A phenylalanine on one of the target's helices is the most distinctive residue of this site, which also includes a strand and an acidic patch. The target is a HicB-like antitoxin domain-containing protein from Rhodospirillales, and the binder is a nanobody, numbered sequentially rather than by an antibody scheme. All structures and changes in binding here are computed, not measured.

Target sequence: MKGYITIVRRGQNDAYQAEVLGVPDCKATAATVDEALDAANKTLRRRATELNTKGMTLPQPRPSHDMFAEVSKRSAVAGACLRAPQMSA

Starting binder: QLQLVESGGGLVQPGGSLRLSCEASGFTGGITYIGWYRQAPGKQRELVAFISSGGRTNYADSVKGRFTISRDNAKNTVYLQMNSLRPEDTAIYYCAALGERKGFDVFYWGKGTPVTVSS

Backbone model:
Amino acid sequence: MKGYITIVRRGQNDAYQAEVLGVPDCKATAATVDEALDAANKTLRRRATELNTKGMTLPQPRPSHDMFAEVSKRSAVAGACLRAPQMSA
Amino acid sequence: QLQLVESGGGLVQPGGSLRLSCEASGFTGGITYIGWYRQAPGKQRELVAFISSGGRTNYADSVKGRFTISRDNAKNTVYLQMNSLRPEDTAIYYCAALGERKGFDVFYWGKGTPVTVSS
Repeated sequence: MKGYITIVRRGQNDAYQAEVLGVPDCKATAATVDEALDAANKTLRRRATELNTKGMTLPQPRPSHDMFAEVSKRSAVAGACLRAPQMSA
Repeated sequence: QLQLVESGGGLVQPGGSLRLSCEASGFTGGITYIGWYRQAPGKQRELVAFISSGGRTNYADSVKGRFTISRDNAKNTVYLQMNSLRPEDTAIYYCAALGERKGFDVFYWGKGTPVTVSS
């Protein structure tokens, strides 16, 4: 599977922060890992739509196995490989 | 919601045994494999053992013949039987799972359970 590698870390005042790597300003904070990933996925889809209106695209997706190294390197509590958003051509 | 709940850690003398358990929930698309990593003070996390959905096992060389991973598929529970424990096995043991949730591949760590092997 290829997609957008996302890591989740424990935040100070919020329970968890999810960050979609390689996509600027594509982050979310939530009370649970589950909710943080859901919110990050929604942000990713919004970013894709915004770029599309400017004739631009997201960075190239990565193999899902890359998440293991990213999680380890950042001492994250979870990793995910989010699917590429559906694009209107 | 995603959860990995570990139990079974503790203090044990060299040559002793412990059995770790991990119960996984929230992987709605199923679990590809589940197992254990460990982290000793000042070292990086290292693989200990994994078991796949098909029952295939994989062990670190340092634990082969001493540790046995097994799985109760009916309960999404994995066990690590640790025999002939050595001081070098002292670490925090983390349950880890790779599976699918809501169409995503997700890799999740538990909070860890400490194991100390000391005289």

At the start, binder L98 and F107 in CDR3 rest against that phenylalanine, target F68. Binder D105, F107 and W109 pair backbones with target strand residues C81, G79 and V77, while binder R101 and K102 meet the target's acidic D34/D38 patch. Every edit is made to the best binder so far, called the parent sequence.

## Variant 1: K102R + F104Y

Against the starting binder, K102R + F104Y computes as positive for binding. Position 102 loses its salt bridge to target D38, and the ring at 104 trades target N41 for A80 while keeping L82. Elsewhere, binder Y33 settles against target H65 and F68, and binder Y37 hydrogen-bonds to the F68 backbone, which may explain the gain. Both edits carry forward.

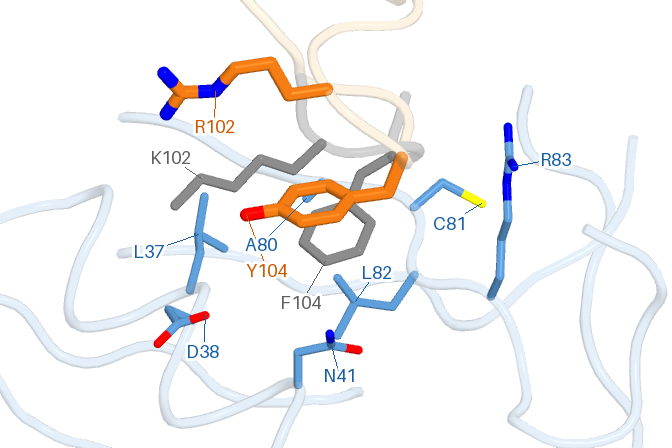
F104Y and K102R near target D38, N41, A80 and L82, with old side chains gray, new ones orange and target residues blue. Here and below, any dashes link polar atoms that lie close in one sampled model; the description keeps to bonds found in a majority of the models.

## Variant 2: Y33L + G35V + Y104R

Predicted binding deteriorates after Y33L + G35V + Y104R. R104 forms a salt bridge with target D38, but L33 in CDR1 lets go of target H65 and F68, and V35 makes no lasting contact. Binder Y37 and F50 also leave F68, plausibly outweighing the new charge pair.

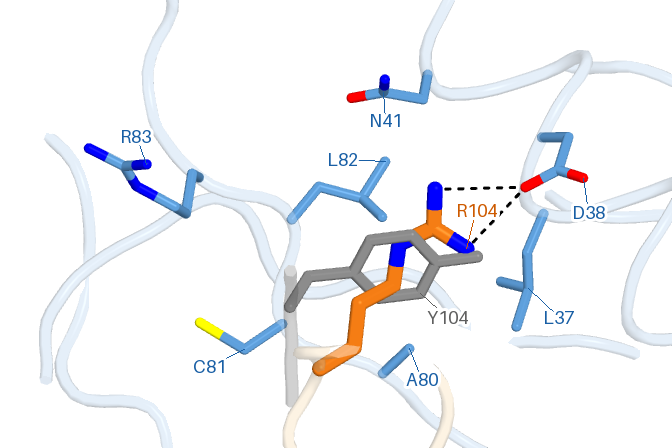
Y104R near target D38 and L82.

## Variant 3: V106I + F107L

V106I + F107L is likely detrimental to binding relative to the parent sequence. Position 106 still only grazes the target strand. L107 keeps target M67, F68 and V71 and the backbone bond to G79, but no longer packs against G79, a small change that does not clearly explain the result.

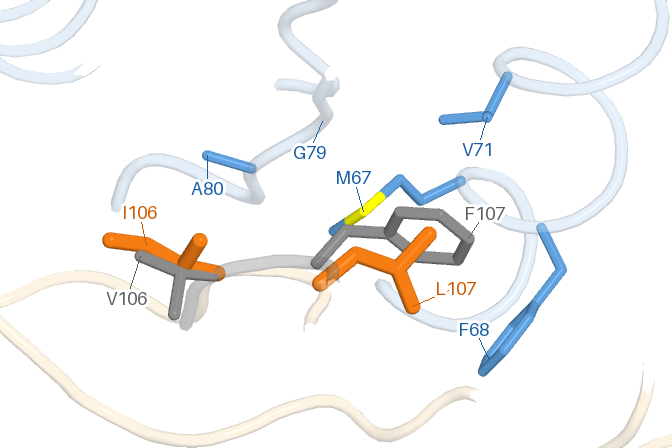
F107L and V106I near target F68, V71, G79 and A80.

## Variant 4: Y33W + L98M

With Y33W + L98M, predicted affinity falls sharply. Both new side chains reach target F68, but W33 loses target H65 and M98 loses target S64. Binder F50's packing and Y37's hydrogen bond to F68 also disappear, suggesting a poorer fit around the helix.

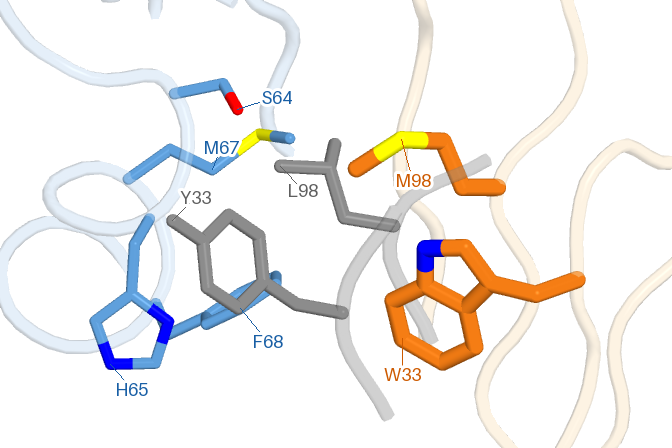
L98M and Y33W near target S64, H65, M67 and F68.

## Variant 5: L98F + F107L

L98F + F107L is modelled as negative for binding. Both positions keep their target partners, and binder R102 gains salt bridges to target D34 and D38. The contacts do not account for the decline.

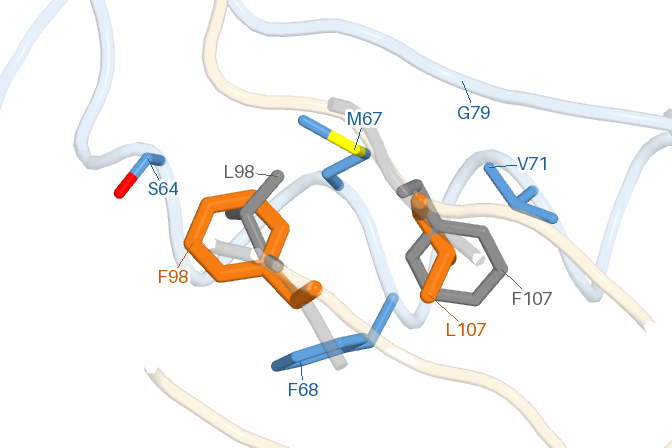
F107L and L98F near target S64, M67, F68 and V71.

## Variant 6: A96V + V106A

After A96V + V106A, computed binding weakens. Position 96 stays off the target, and 106 remains peripheral. The cost may be indirect, since binder Y33, F50 and L98 lose their packing against target H65, F68 and S64, respectively.

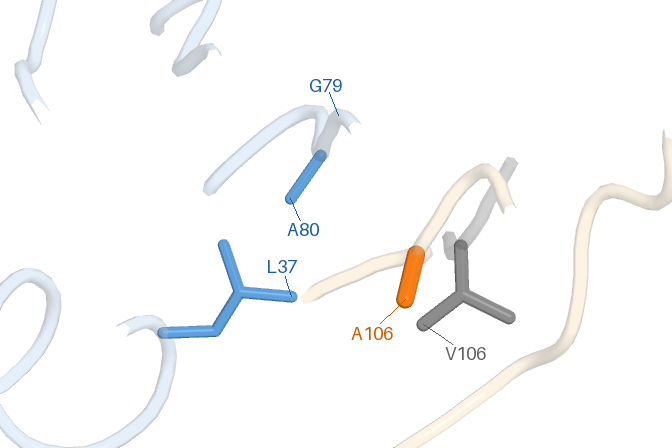
V106A near target L37, G79 and A80.

## Variant 7: Y104F + D105N

Y104F + D105N is expected to be strongly detrimental to binding. Without the hydroxyl, ring 104 exchanges target A80 for L37 and N41. N105 gives up a negative charge but retains target M1 and C81. Binder Y33, Y37 and F50 each lose a contact with target H65 or F68, which may contribute.

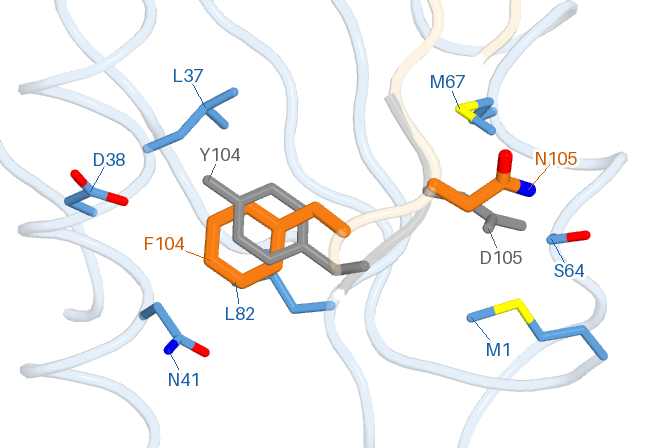
Y104F and D105N near target M1, L37, N41 and L82.

## Variant 8: I34M + L98E + D105N

With I34M + L98E + D105N, modelled affinity drops steeply, and the binder shifts position. E98 abandons target S64, M67 and F68, probably because a carboxylate is costly to bury against this largely nonpolar surface. M34 loses a faint contact with target F68, and N105 leaves target M1.

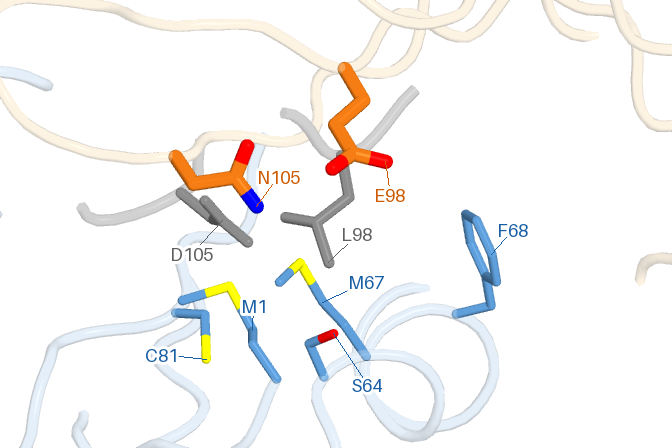
D105N and L98E near target M1, M67, F68 and C81.

## Variant 9: N58K + L98M + Y104F

Compared with the parent sequence, N58K + L98M + Y104F computes as strongly negative for binding. Position 58 in CDR2 stays out of contact, M98 again loses target S64, and F104 swaps target A80 for N41. Binder Y37 also comes off target F68. Flexible methionine may fit the helix less well than branched leucine, though its effect is not isolated.

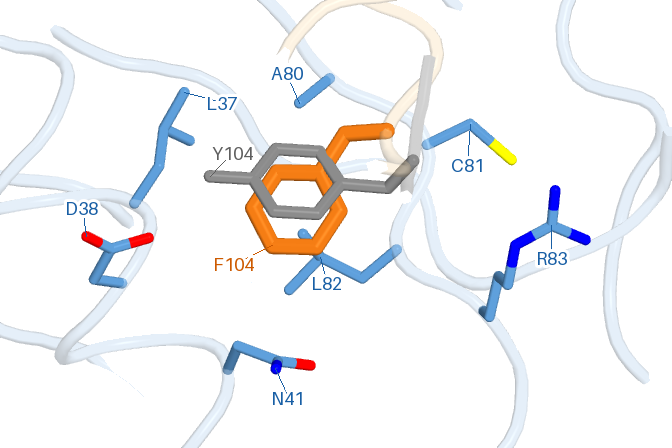
Y104F near target N41, A80 and L82.

## Variant 10: Y33D + V106A

After Y33D + V106A, predicted binding remains comparable. D33 keeps target F68 but loses H65, and A106 still just brushes the strand. New links from binder R45 to target S72 and binder R102 to target D38 may compensate. Position 33 appears not to need an aromatic ring, but the parent sequence remains variant 1.

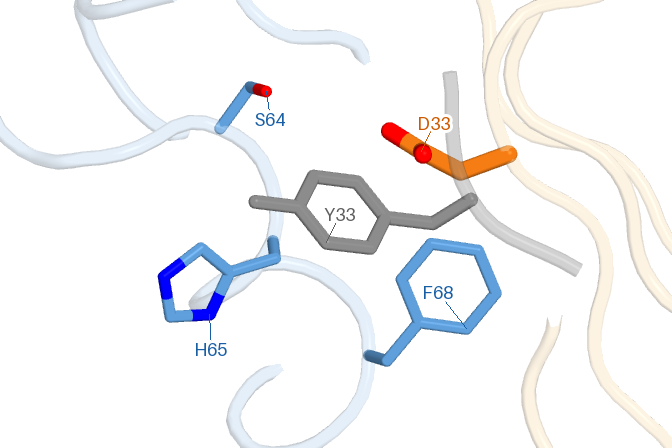
Y33D near target S64, H65 and F68.

## Variant 11: Y104F + F107L

Y104F + F107L is likely to harm binding. L107 keeps all of the phenylalanine's partners, whereas F104 moves from target A80 toward L37 and N41. Every variant restoring F104 fares worse, hinting that a polar group helps here, although other edits always accompany it.

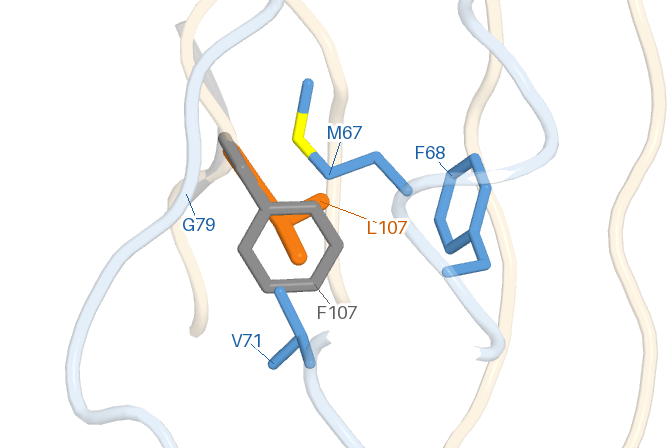
F107L near target M67, F68, V71 and G79.

## Variant 12: L98Y + V106S

With L98Y + V106S, expected affinity falls a long way. The binder cannot be placed reliably, so its new contacts are unknown. A bulky, polar-tipped tyrosine may not fit where leucine meets target S64, M67 and F68, but serine could share the blame.

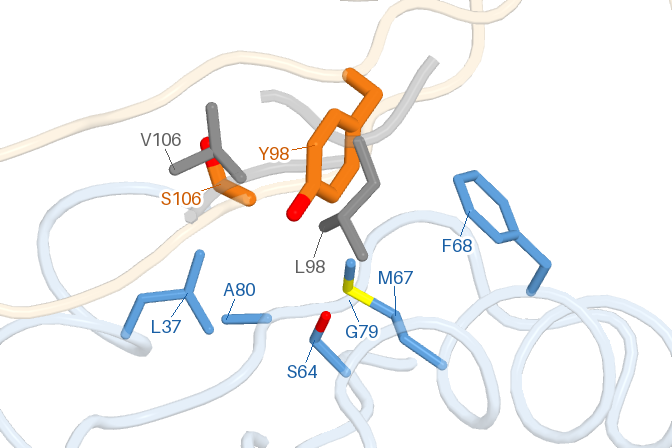
L98Y and V106S with target M67, F68, G79 and A80.

## Variant 13: F50Y + L98D

F50Y + L98D is computed to be strongly negative for binding. The binder moves, Y50 in CDR2 loses target F68, and D98 loses target S64, M67 and F68. As with glutamate, an acid at 98 seems ill suited to this patch.

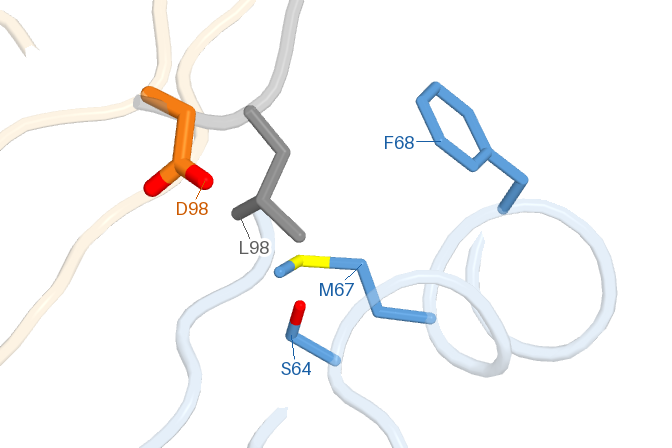
L98D with target S64, M67 and F68.

## Variant 14: Y33P + I34M + F107L

After Y33P + I34M + F107L, modelled binding improves. P33 retains target H65 and F68, M34 skims F68, and L107 keeps its helix contacts and backbone pairing. Binder L47 now reaches target A69 and S72, and binder S52 meets target H65, so compact proline may let the helix sit closer. F107L otherwise appears only in losing variants, which points to the CDR1 edits without proving their role. All three edits enter the parent sequence.

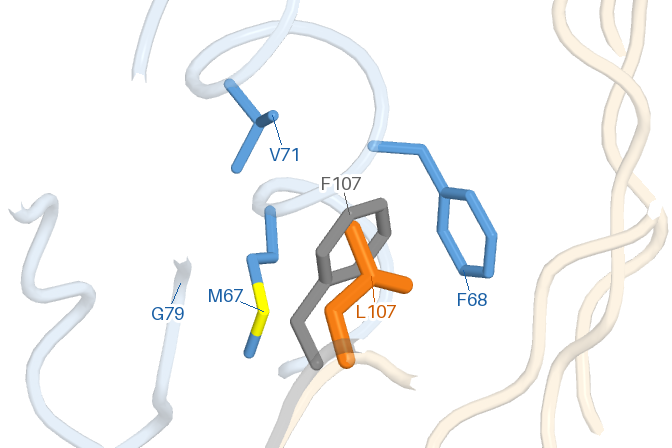
F107L beside target M67, F68, V71 and G79.

## Variant 15: Y104D + D105E

Y104D + D105E is likely beneficial for binding relative to the new parent sequence. There, Y104 lies against target L37, N41 and L82 and hydrogen-bonds to D38. D104 keeps L82 and instead hydrogen-bonds to target N41 and the R83 backbone. The longer E105 adds a hydrogen bond to target S64 while holding M1 and C81. Either acid could supply the gain, and both are kept.

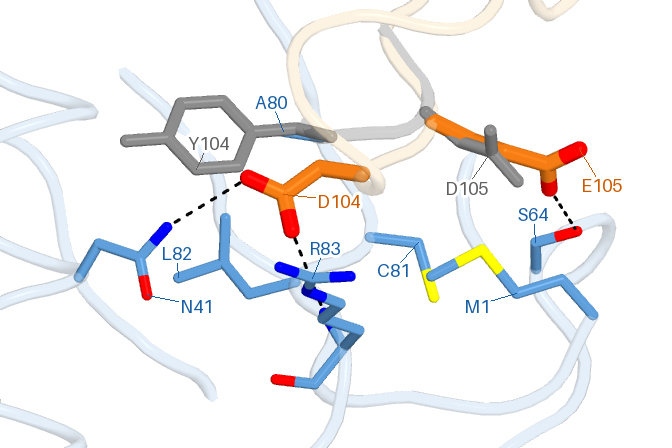
Y104D and D105E near target N41, S64, L82 and R83.

## Variant 16: R101H + G103Y + D104W

With R101H + G103Y + D104W, predicted affinity falls. H101 replaces salt bridges to target D34 and D38 with a hydrogen bond to D34. Y103 bonds through its backbone to target R83. W104 spreads over target L37, D38, N41, A80 and L82 but forfeits aspartate's hydrogen bonds. The added packing apparently does not repay the lost polar interactions.

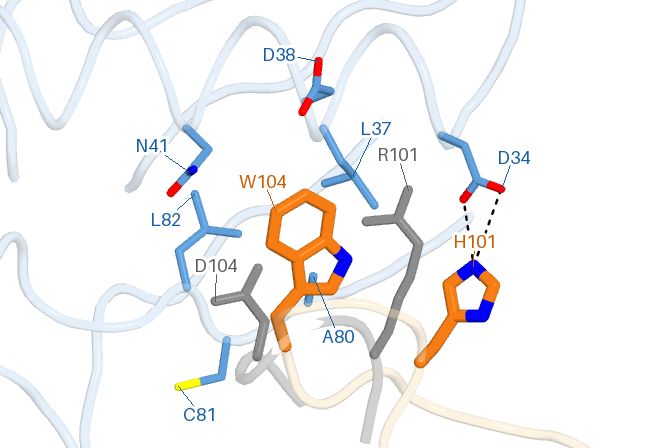
D104W and R101H near target D34, D38, N41 and L82.

## What this target wants

The best design is variant 15, predicted to bind far better than the start, with a confidently modelled interface. It carries Y33P + I34M + K102R + F104D + D105E + F107L.

Final binder: QLQLVESGGGLVQPGGSLRLSCEASGFTGGITPMGWYRQAPGKQRELVAFISSGGRTNYADSVKGRFTISRDNAKNTVYLQMNSLRPEDTAIYYCAALGERRGDEVLYWGKGTPVTVSS

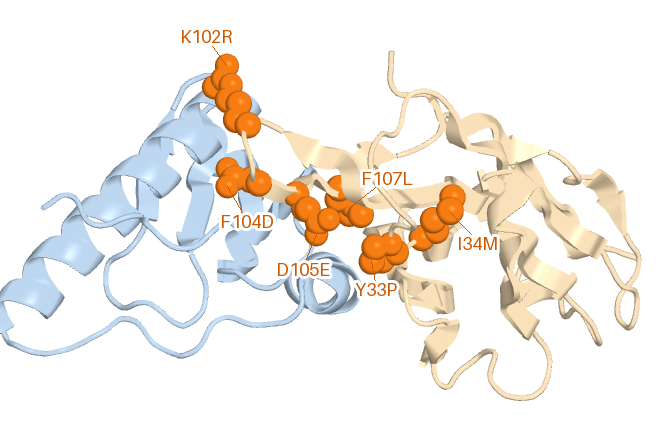
The final complex, with the target pale blue, the binder pale orange and side chains that differ from the start as orange spheres.

The predictions favor a mostly nonpolar enclosure for target F68, built from binder P33, Y37, L47, F50, L98 and L107, with W109 against target V71. Along the strand, they favor backbone pairing from binder 105 and 107 to target C81 and G79. Around this core they favor arginines at binder 101 and 102 facing the acidic patch, and acids at 104 and 105 that hydrogen-bond to target N41, S64 and the R83 backbone.

They argue most against replacing binder L98, especially with an acid: every variant that does so fares worse, though none changes it alone. They also discourage gaining peripheral salt bridges at the expense of contacts around target F68, or trading the polar links at binder 101 and 104 for aromatic bulk.